# A nanobody against thymidylate kinase

A site that mixes charged and oily groups poses a chemical problem: a binder has to cover the hydrocarbon without burying charges that lack a partner. This site, on thymidylate kinase from Gammaproteobacteria, placed arginines and carboxylates beside aliphatic and aromatic side chains. Structures and binding outcomes here were all computed, so they are plausible estimates rather than measurements.

Target sequence: MSYARGRLITLEGGEGAGKTTQARFIAAWLRAQGREVVTTREPGGSPLAEAIRRLVLADWNEGVAPITELLLIFAARSAHLQATVLPALQRGCDVVCDRFVDASWAYQGAGRGVEAHKLAAIEQMVLGDLRPDLTLVFDIDPSVGLARAQGRGDTNRFEAETLAFMQRVRQAYLDRAASEPQRCVVIDASLPSDAVGERIQKILEQRL

Starting nanobody: EVQLVESGGGLVQAGGSLRLSCVASGIDIEDHAMAWYRQPPGNERDWVATILLFGIFYADSVKGRFTVSRDNAKNTLYLQMNSLEPEDTATYYCWDFNDGIWGQGTLVTVSS

Predicted starting complex, target first:
């Protein structure tokens, strides 16, 4: 990690937040500023990391314990860092990454119940001093998003357990953003995509 | 454009099994929250199961009998239905939470 390092920009948020569209916008905006940009995602982002993604997301009859899930995700993250993220940053390339370490705190931590001290330990082991330079947290209330996605007057319902899980994930993202306001910016993802893009452009101009 | 196409419905005797498929285009289903719903004749749509990035959830009425899964290489969501009961008779829908898009449905009829 030497001089002229590129910048690591991460996108975080639950399902339905529109991160893929905005990741493309961010990459295009950075390239228009003369930056070399790698776009990537987690879990995945390298051949080994993609293989691990397939393992952790597969439907296993024995189930996948939360600690096993955490270990597999961080193994994928380690492979991704070594093969893709760190080499790009070292050559001065910006990296736009769809989900990163904050996702583990949200999903494996708050969602799945893995204790904070275990997350902190494996984060230190795998990331060391590496931290994103900017994290965009795309926030949407899953209950409002569900109602809007199904349309008004739709009587279909999610199981309460599903919504509870999504709310735990959402709250964990908001809590992390509040604890690191210099790195994290919360974006109202309930807005139209163009409005979200305009907000992001202003953030990029201000923070980068 | 996002499209979801369900198939695999049909007539089956009580106690039997069916496997429903939902083929998606315009999205990668592994990156979306996906669900199965069903609409019994003359009734409202009922939630059946949801598959998230890191979570799978089932309605109490189908737990232990139904299994949701994905085949990401085929961009297909599955619902394996075992030990079917007449109360499972419904049109089954695949739903993409992220885009708010429904499939057109596939009819399952369970005879007693």
């Amino acid at each position: 990690m030497s001089y002229a390092r590129g910048r690591l920009i991460t996108l975080e948020g639950g399902e339905g937040a529109g991160k893929t569209t905005q990741a493309r916008f961010i990459a295009a905006w950075l390239r228009a500023q003369g930056r070399e940009v790698v776009t990537t995602r987690e879990p995945g982002g390298s051949p080994l990391a993609e293989a691990i993604r397939r393992l952790v997301l597969a439907d296993w009859n024995e189930g996948v314990a939360p600690i096993t899930e955490l270990l597999l995700i961080f193994a994928a993250r380690s492979a991704h860092l070594q093969a893709t993220v760190l080499p790009a940053l070292q050559r001065g390339c910006d990296v736009v990454c769809d989900r990163f370490v904050d996702a583990s705190w949200a999903y494996q931590g708050a969602g799945r119940g893995v204790e904070a001290h275990k997350l902190a330990a494996i984060e230190q082991m795998v990331l060391g001093d590496l931290r994103p330079d900017l994290t965009l947290v795309f926030d949407i209330d899953p209950s409002v998003g569900l109602a809007r996605a199904q349309g008004r007057g739709d009587t279909n319902r999610f199981e309460a357990e599903t919504l509870a899980f999504m709310q735990r994930v959402r709250q964990a993202y908001l809590d992390r953003a509040a604890s690191e306001p210099q790195r994290c910016v919360v974006i109202d993802a309930s807005l139209p995509s163009d409005a979200v893009g305009e907000r992001i452009q202003k953030i990029l101009e201000q923070r980068l | 454009e996002v499209q979801l196409v369900e198939s695999g419905g049909g007539l089956v005797q009580a106690g039997g099994s069916l496997r429903l498929s939902c083929v998606a285009s315009g999205i990668d289903i592994e990156d979306h929250a996906m669900a199965w719903y069903r609409q019994p004749p003359g009734n409202e749509r009922d939630w059946v199961a949801t598959i998230l990035l890191f979570g799978i959830f089932y309605a109490d009425s189908v737990k232990g009998r139904f299994t949701v899964s994905r085949d990401n290489a085929k961009n297909t969501l599955y619902l394996q239905m075992n030990s079917l009961e007449p109360e499972d008779t419904a049109t089954y829908y695949c739903w993409d939470f992220n885009d708010g898009i429904w499939g057109q449905g596939t009819l399952v009829t369970v005879s007693s």

Numbering runs sequentially along each chain, without an antibody scheme. Swaps always refer to the binder, and each variant was built on the running best, initially the starting nanobody.

## A33→L, L53→M, Y58→G

A33 in CDR1 grazed target E15. In CDR2, L53 lay against target L57 and R99 with its backbone hydrogen-bonded to E15, while Y58 had no lasting contact. Adding these swaps was predicted to leave binding about the same, so they were dropped. L33 reached target E15 and M166, while M53 touched P43 and L57 but lost the hydrogen bond. Gains and losses may have cancelled.

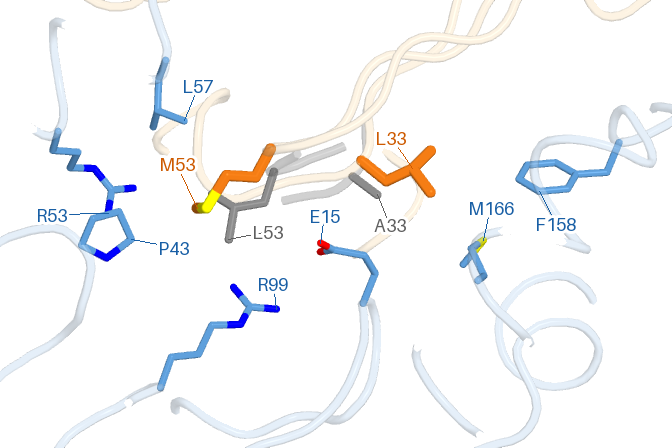
L53→M and A33→L near target E15, P43, L57 and M166, with old side chains gray, new ones orange and target residues blue. In every panel, a dashed line is a polar contact in that particular model; the description keeps to bonds found in a majority of the models.

## T50→Q, N98→T, G100→N

T50 in CDR2 rested on target F158 and T162. In CDR3, N98 touched target G16 and G100 brushed A149. The prediction flagged a possible affinity loss, and the swaps were discarded. N100 hydrogen-bonded to the target's A149 backbone, but Q50 left F158 and T98 left G16, which perhaps cost more.

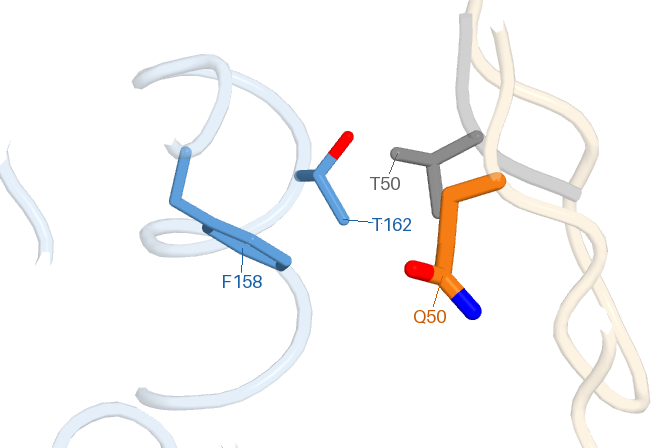
T50→Q beside target F158 and T162.

## F57→L, N98→G

F57 in CDR2 covered target E161, T162 and F165, and N98 touched G16. Against the running best, this variant likely lost on predicted binding and was set aside. Binder L57 only skimmed target T162, and G98 hardly reached G16. Both smaller residues probably left surface uncovered.

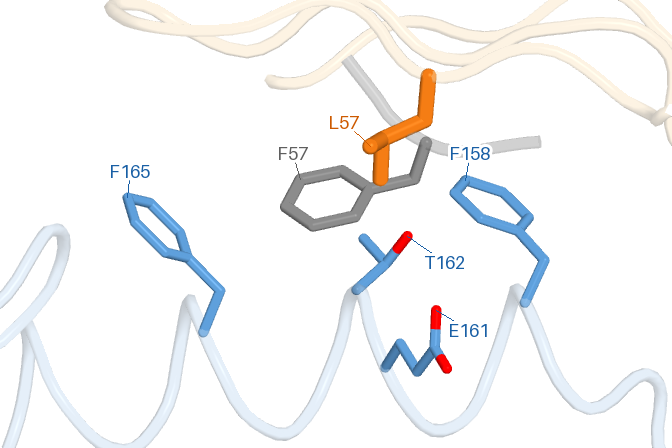
F57→L beside target F158, E161, T162 and F165.

## E30→D, A33→G

E30 in CDR1 formed salt bridges with target R41 and R53, and A33 grazed E15. The computed call on binding was neutral, so the running best stayed. D30 kept the same bridges and G33 still grazed target E15, suggesting that charge mattered more than reach at position 30.

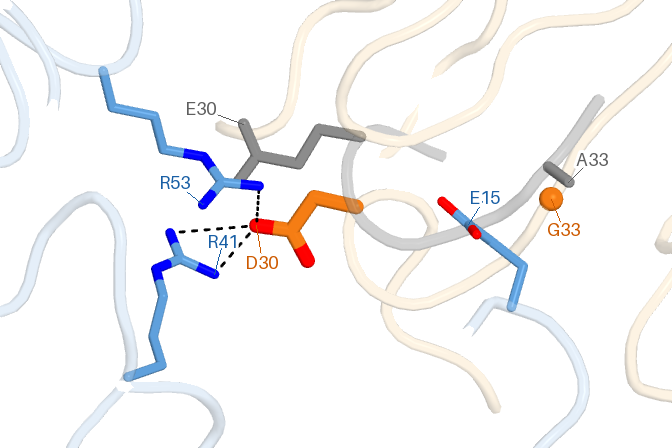
E30→D and A33→G near target E15, R41 and R53.

## T50→A, F57→L, N98→R

T50 touched target F158 and T162, F57 covered E161, T162 and F165, and N98 met G16. Modelling flagged this variant as probably far looser, and it was dropped. R98 hydrogen-bonded to the target's G16 backbone and reached I140, but binder A50 and L57 touched only F158. Uncovering target T162 and F165 plausibly contributed.

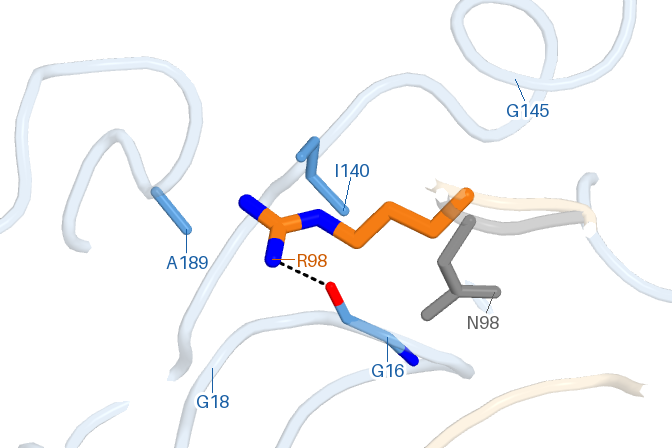
N98→R near target G16, G18 and I140, with the old binder laid onto the new pose.

## G55→A, N98→D

G55 in CDR2 had no steady partner, and N98 lay against target G16. Adding these swaps was expected to tighten binding, and the variant became the running best. The A55 methyl met target F165, while binder D98 touched E15 and G16 and hydrogen-bonded to the G16 backbone. Framework Y37 also gained a hydrogen bond to target E159. Carboxylates suit backbone NH groups and methyls suit aromatic faces, so either swap could have helped.

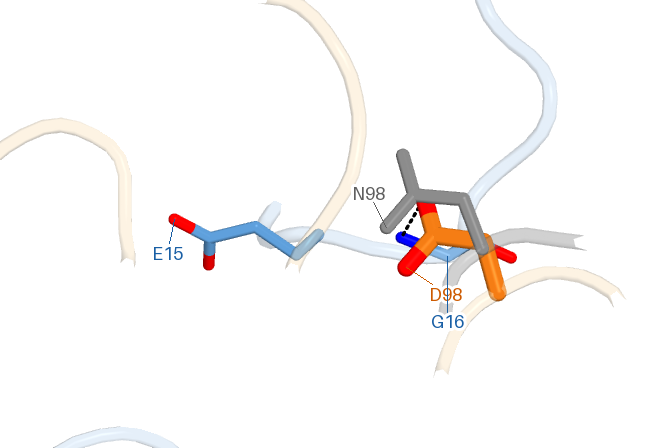
N98→D beside target E15 and G16.

## E30→D, D31→E

E30 paired with target R41 and R53, while its neighbor D31 scarcely touched T20. The computed flag was a possible no-op for affinity, and neither swap was kept. D30 held its bridges, and the longer E31 reached target R41 and R99. It also approached the target's D98, whose like charge may have offset the gain.

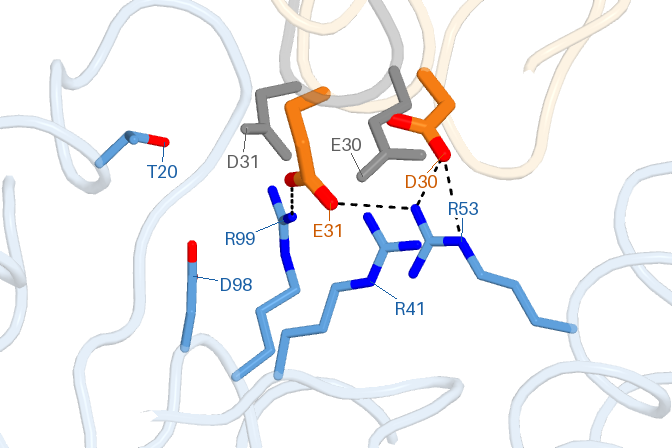
D31→E and E30→D near target T20, R41, R53, D98 and R99.

## L53→P, F54→I, I56→N

In CDR2, L53 hydrogen-bonded to target E15 and touched L57 and R99. F54 nestled among target P43, L57, E69, I73 and Y107, and I56 brushed D59. Against the running best, the variant was predicted to lose heavily and was discarded. P53 lost the hydrogen bond, I54 retained only target Y107, and N56 found no partner. Proline lacks a backbone NH, and isoleucine probably underfilled the pocket.

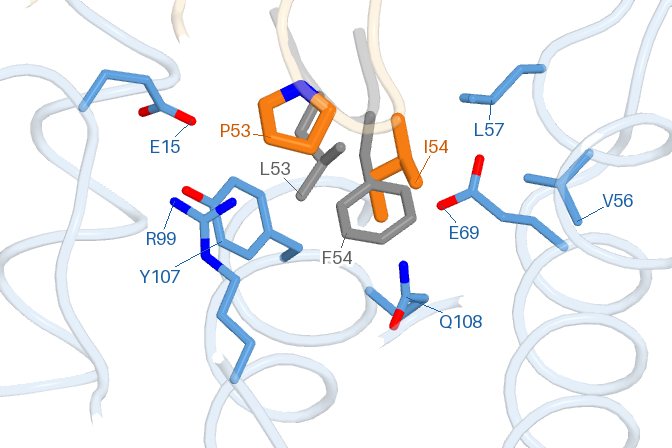
F54→I and L53→P near target E15, L57, E69, R99 and Y107.

## D31→E, F97→Y

D31 scarcely touched target T20, and F97 in CDR3 rested on L146 and M166. The predicted effect on binding was favorable, making this the running best. E31 bridged target R41, R53 and R99, though still near the target's D98. Y97 kept the ring contacts, added target G145 and hydrogen-bonded to the P142 backbone. Since D31→E had only tied alongside E30→D, the gain may have depended on the tyrosine or on retaining E30.

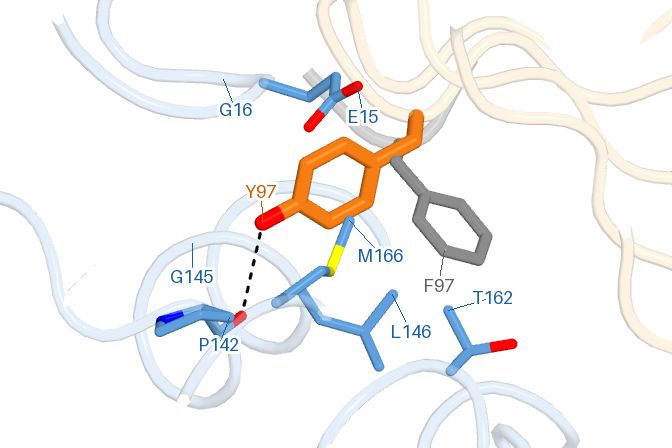
F97→Y near target P142, G145, L146 and M166.

## A33→G, I56→R, G100→N

A33 now touched target E15, I56 had no steady contact, and G100 brushed A149. Modelling flagged the variant as probably tighter, and it became the running best. R56 formed a salt bridge with target D59 and a hydrogen bond to the L57 backbone. N100 met target R148, G33 only grazed E15, and Y97 lost its hydrogen bond to P142. The new charge pair was a plausible cause, though no variant isolated it.

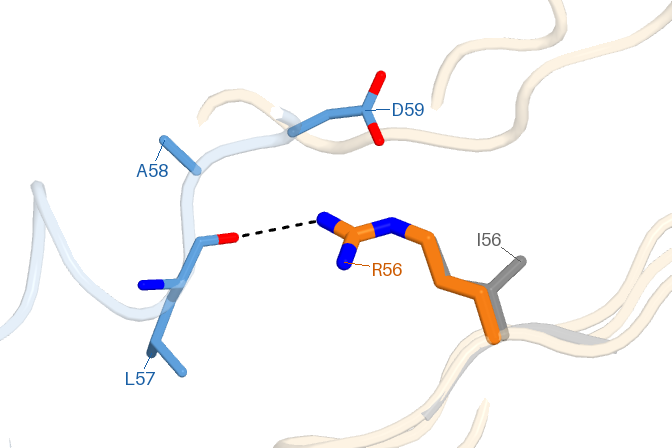
I56→R beside target L57, A58 and D59.

## E31→W, L53→R, F57→Y

E31 bridged target R41, R53 and R99, L53 contacted E15, L57 and R99, and F57 covered E161, T162 and F165. Adding these swaps was predicted to weaken binding greatly, and they were dropped. No reliable pose emerged, so contacts could not explain the result. Removing an acid and adding a base near target arginines may have been costly.

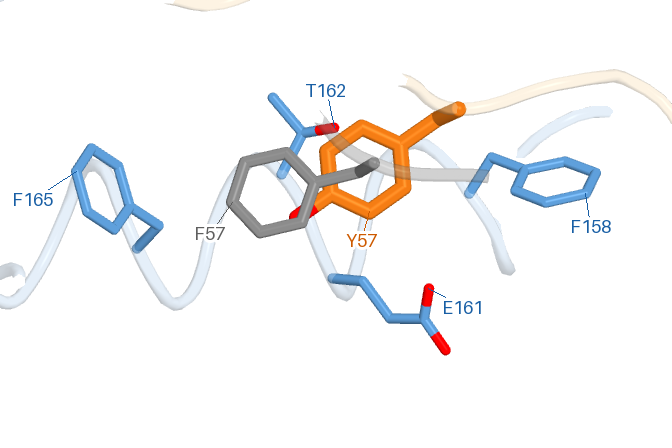
F57→Y with target F158, E161, T162 and F165.

## E31→D, A55→I, D98→R

E31 held the target's arginines, A55 touched F165, and binder D98 hydrogen-bonded to G16. The prediction flagged a possible large affinity loss, so the running best stayed. The pose shifted, and D31 traded the salt bridges for hydrogen bonds to target G16 and T20. I55 kept target F165 and R98 kept G16. The shorter acid, added bulk or reversed charge could each have disturbed the fit.

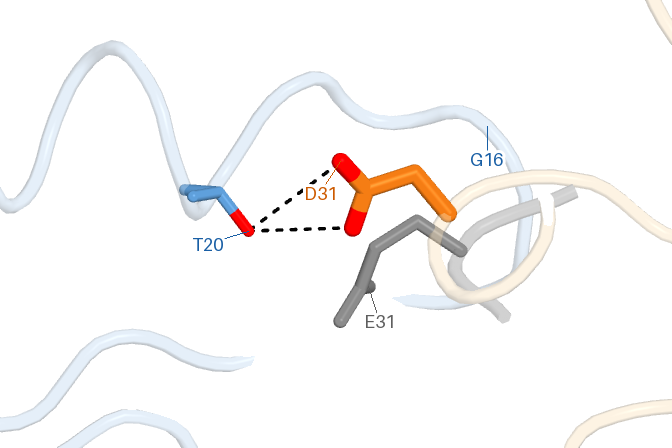
E31→D near target G16 and T20, with the old binder laid onto the new pose.

## F54→D, W95→T

F54 occupied the pocket around target I73 and Y107, and W95 in CDR3 lay across L146, R148 and A149. Against the running best, this variant likely lost badly in predicted binding and was discarded. The model could not place it confidently. Both swaps removed large aromatic surfaces, and D54 would presumably have buried an acid near target E69.

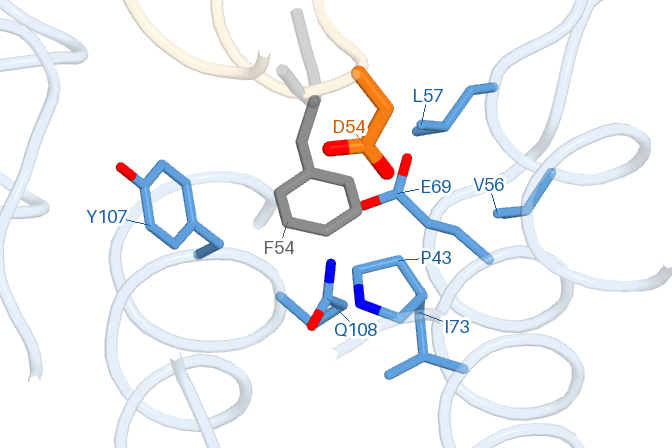
F54→D near target P43, L57, E69, I73 and Y107, with the variant laid onto the earlier design's pose.

## L53→P, D98→T

L53 hydrogen-bonded to target E15 and touched L57 and R99, while binder D98 hydrogen-bonded to G16. The computed call on binding was strongly unfavorable, and neither swap was kept. Both new residues only skimmed their neighbors, and E31 lost its bridge to target R99. The missing hydrogen bonds probably loosened the hold on the target's E15–G16 loop.

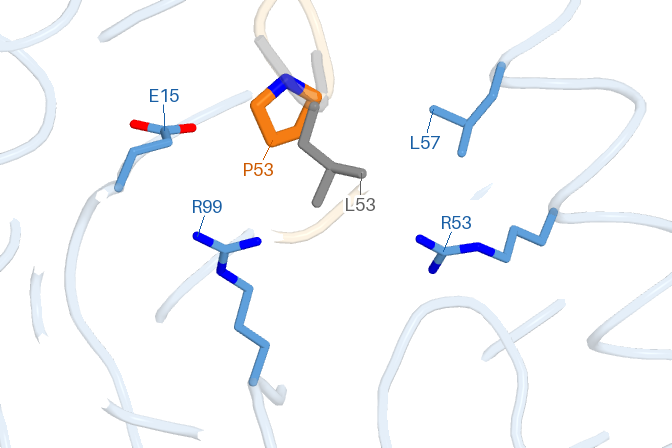
L53→P near target E15, R53, L57 and R99.

## L52→R, A55→Q, F57→Y

L52 in CDR2 sat against target E15, F165 and M166, A55 touched F165, and F57 covered E161, T162 and F165. Modelling flagged this variant as probably much looser, and it was dropped. R52 bridged to target E15 but left F165, Q55 kept F165, and Y57 retained only T162. E31 also lost target R41 and R53. Polar groups seemed a poor match for this oily patch.

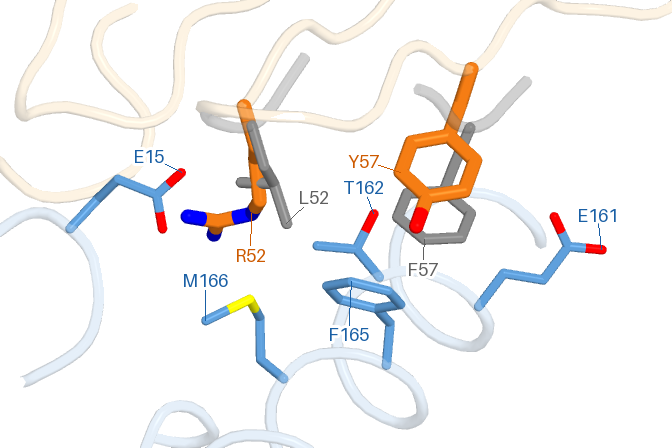
L52→R and F57→Y near target E15, E161, T162, F165 and M166.

## E31→D, L52→K, R56→T

E31 bridged target R41, R53 and R99, L52 touched E15, F165 and M166, and R56 paired with D59. Adding these swaps was expected to make binding far weaker, so they were discarded. D31 missed target R99, and T56 lost its partners. K52, like arginine, bridged to target E15 but left F165, and that bridge apparently could not cover the losses.

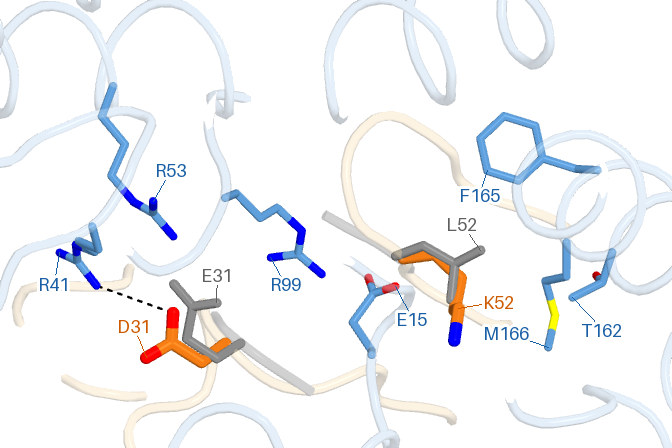
L52→K and E31→D near target E15, R41, R53, R99, F165 and M166.

## T50→H, F54→I

T50 touched target T162, and F54 sat among P43, L57, E69, I73 and Y107. The computed flag was a possible large affinity loss, and the variant was set aside. H50 kept target T162, but I54 touched only V56 and E69, and binder E31 and L53 both lost R99. Again, isoleucine seemed unable to replace the ring.

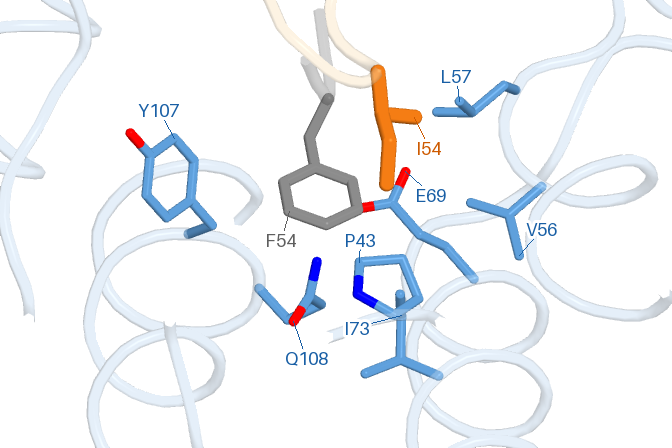
F54→I near target P43, V56, L57, E69, I73 and Y107.

## The resulting design

The overall best carried D31→E, A33→G, G55→A, I56→R, F97→Y, N98→D and G100→N. It was predicted to bind far better than the starting nanobody, with a confidently modelled interface.

Final sequence: EVQLVESGGGLVQAGGSLRLSCVASGIDIEEHGMAWYRQPPGNERDWVATILLFARFYADSVKGRFTVSRDNAKNTLYLQMNSLEPEDTATYYCWDYDDNIWGQGTLVTVSS

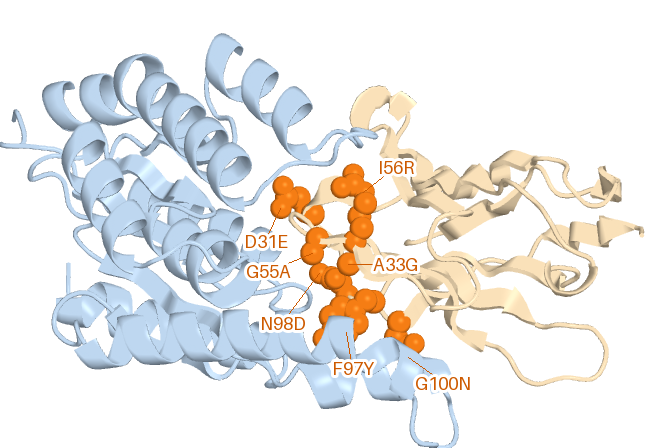
The final complex, with the target pale blue, the binder pale orange and side chains that differ from the start as orange spheres.

## What this target wants

The predictions favored a hydrophobic CDR2 core: F54 in the pocket by target I73 and Y107, L52, a small A55 and F57 around target F165, and L53 with its backbone free to hydrogen-bond to target E15. In CDR3, they favored aromatic W95 and Y97 against target L146.

Around that core, they favored acids at binder positions 28, 30 and 31 facing the target's arginines, with glutamate at 31 to reach R99. Binder D98 suited the target's G16 backbone, and R56 complemented target D59.

They disfavored variants with proline at binder position 53, a base at 52, arginine at 98, or replacements for T50, F54 or F57. Because swaps always came in groups, these preferences remained inferences, but new polar contacts did not rescue variants that also gave up core packing.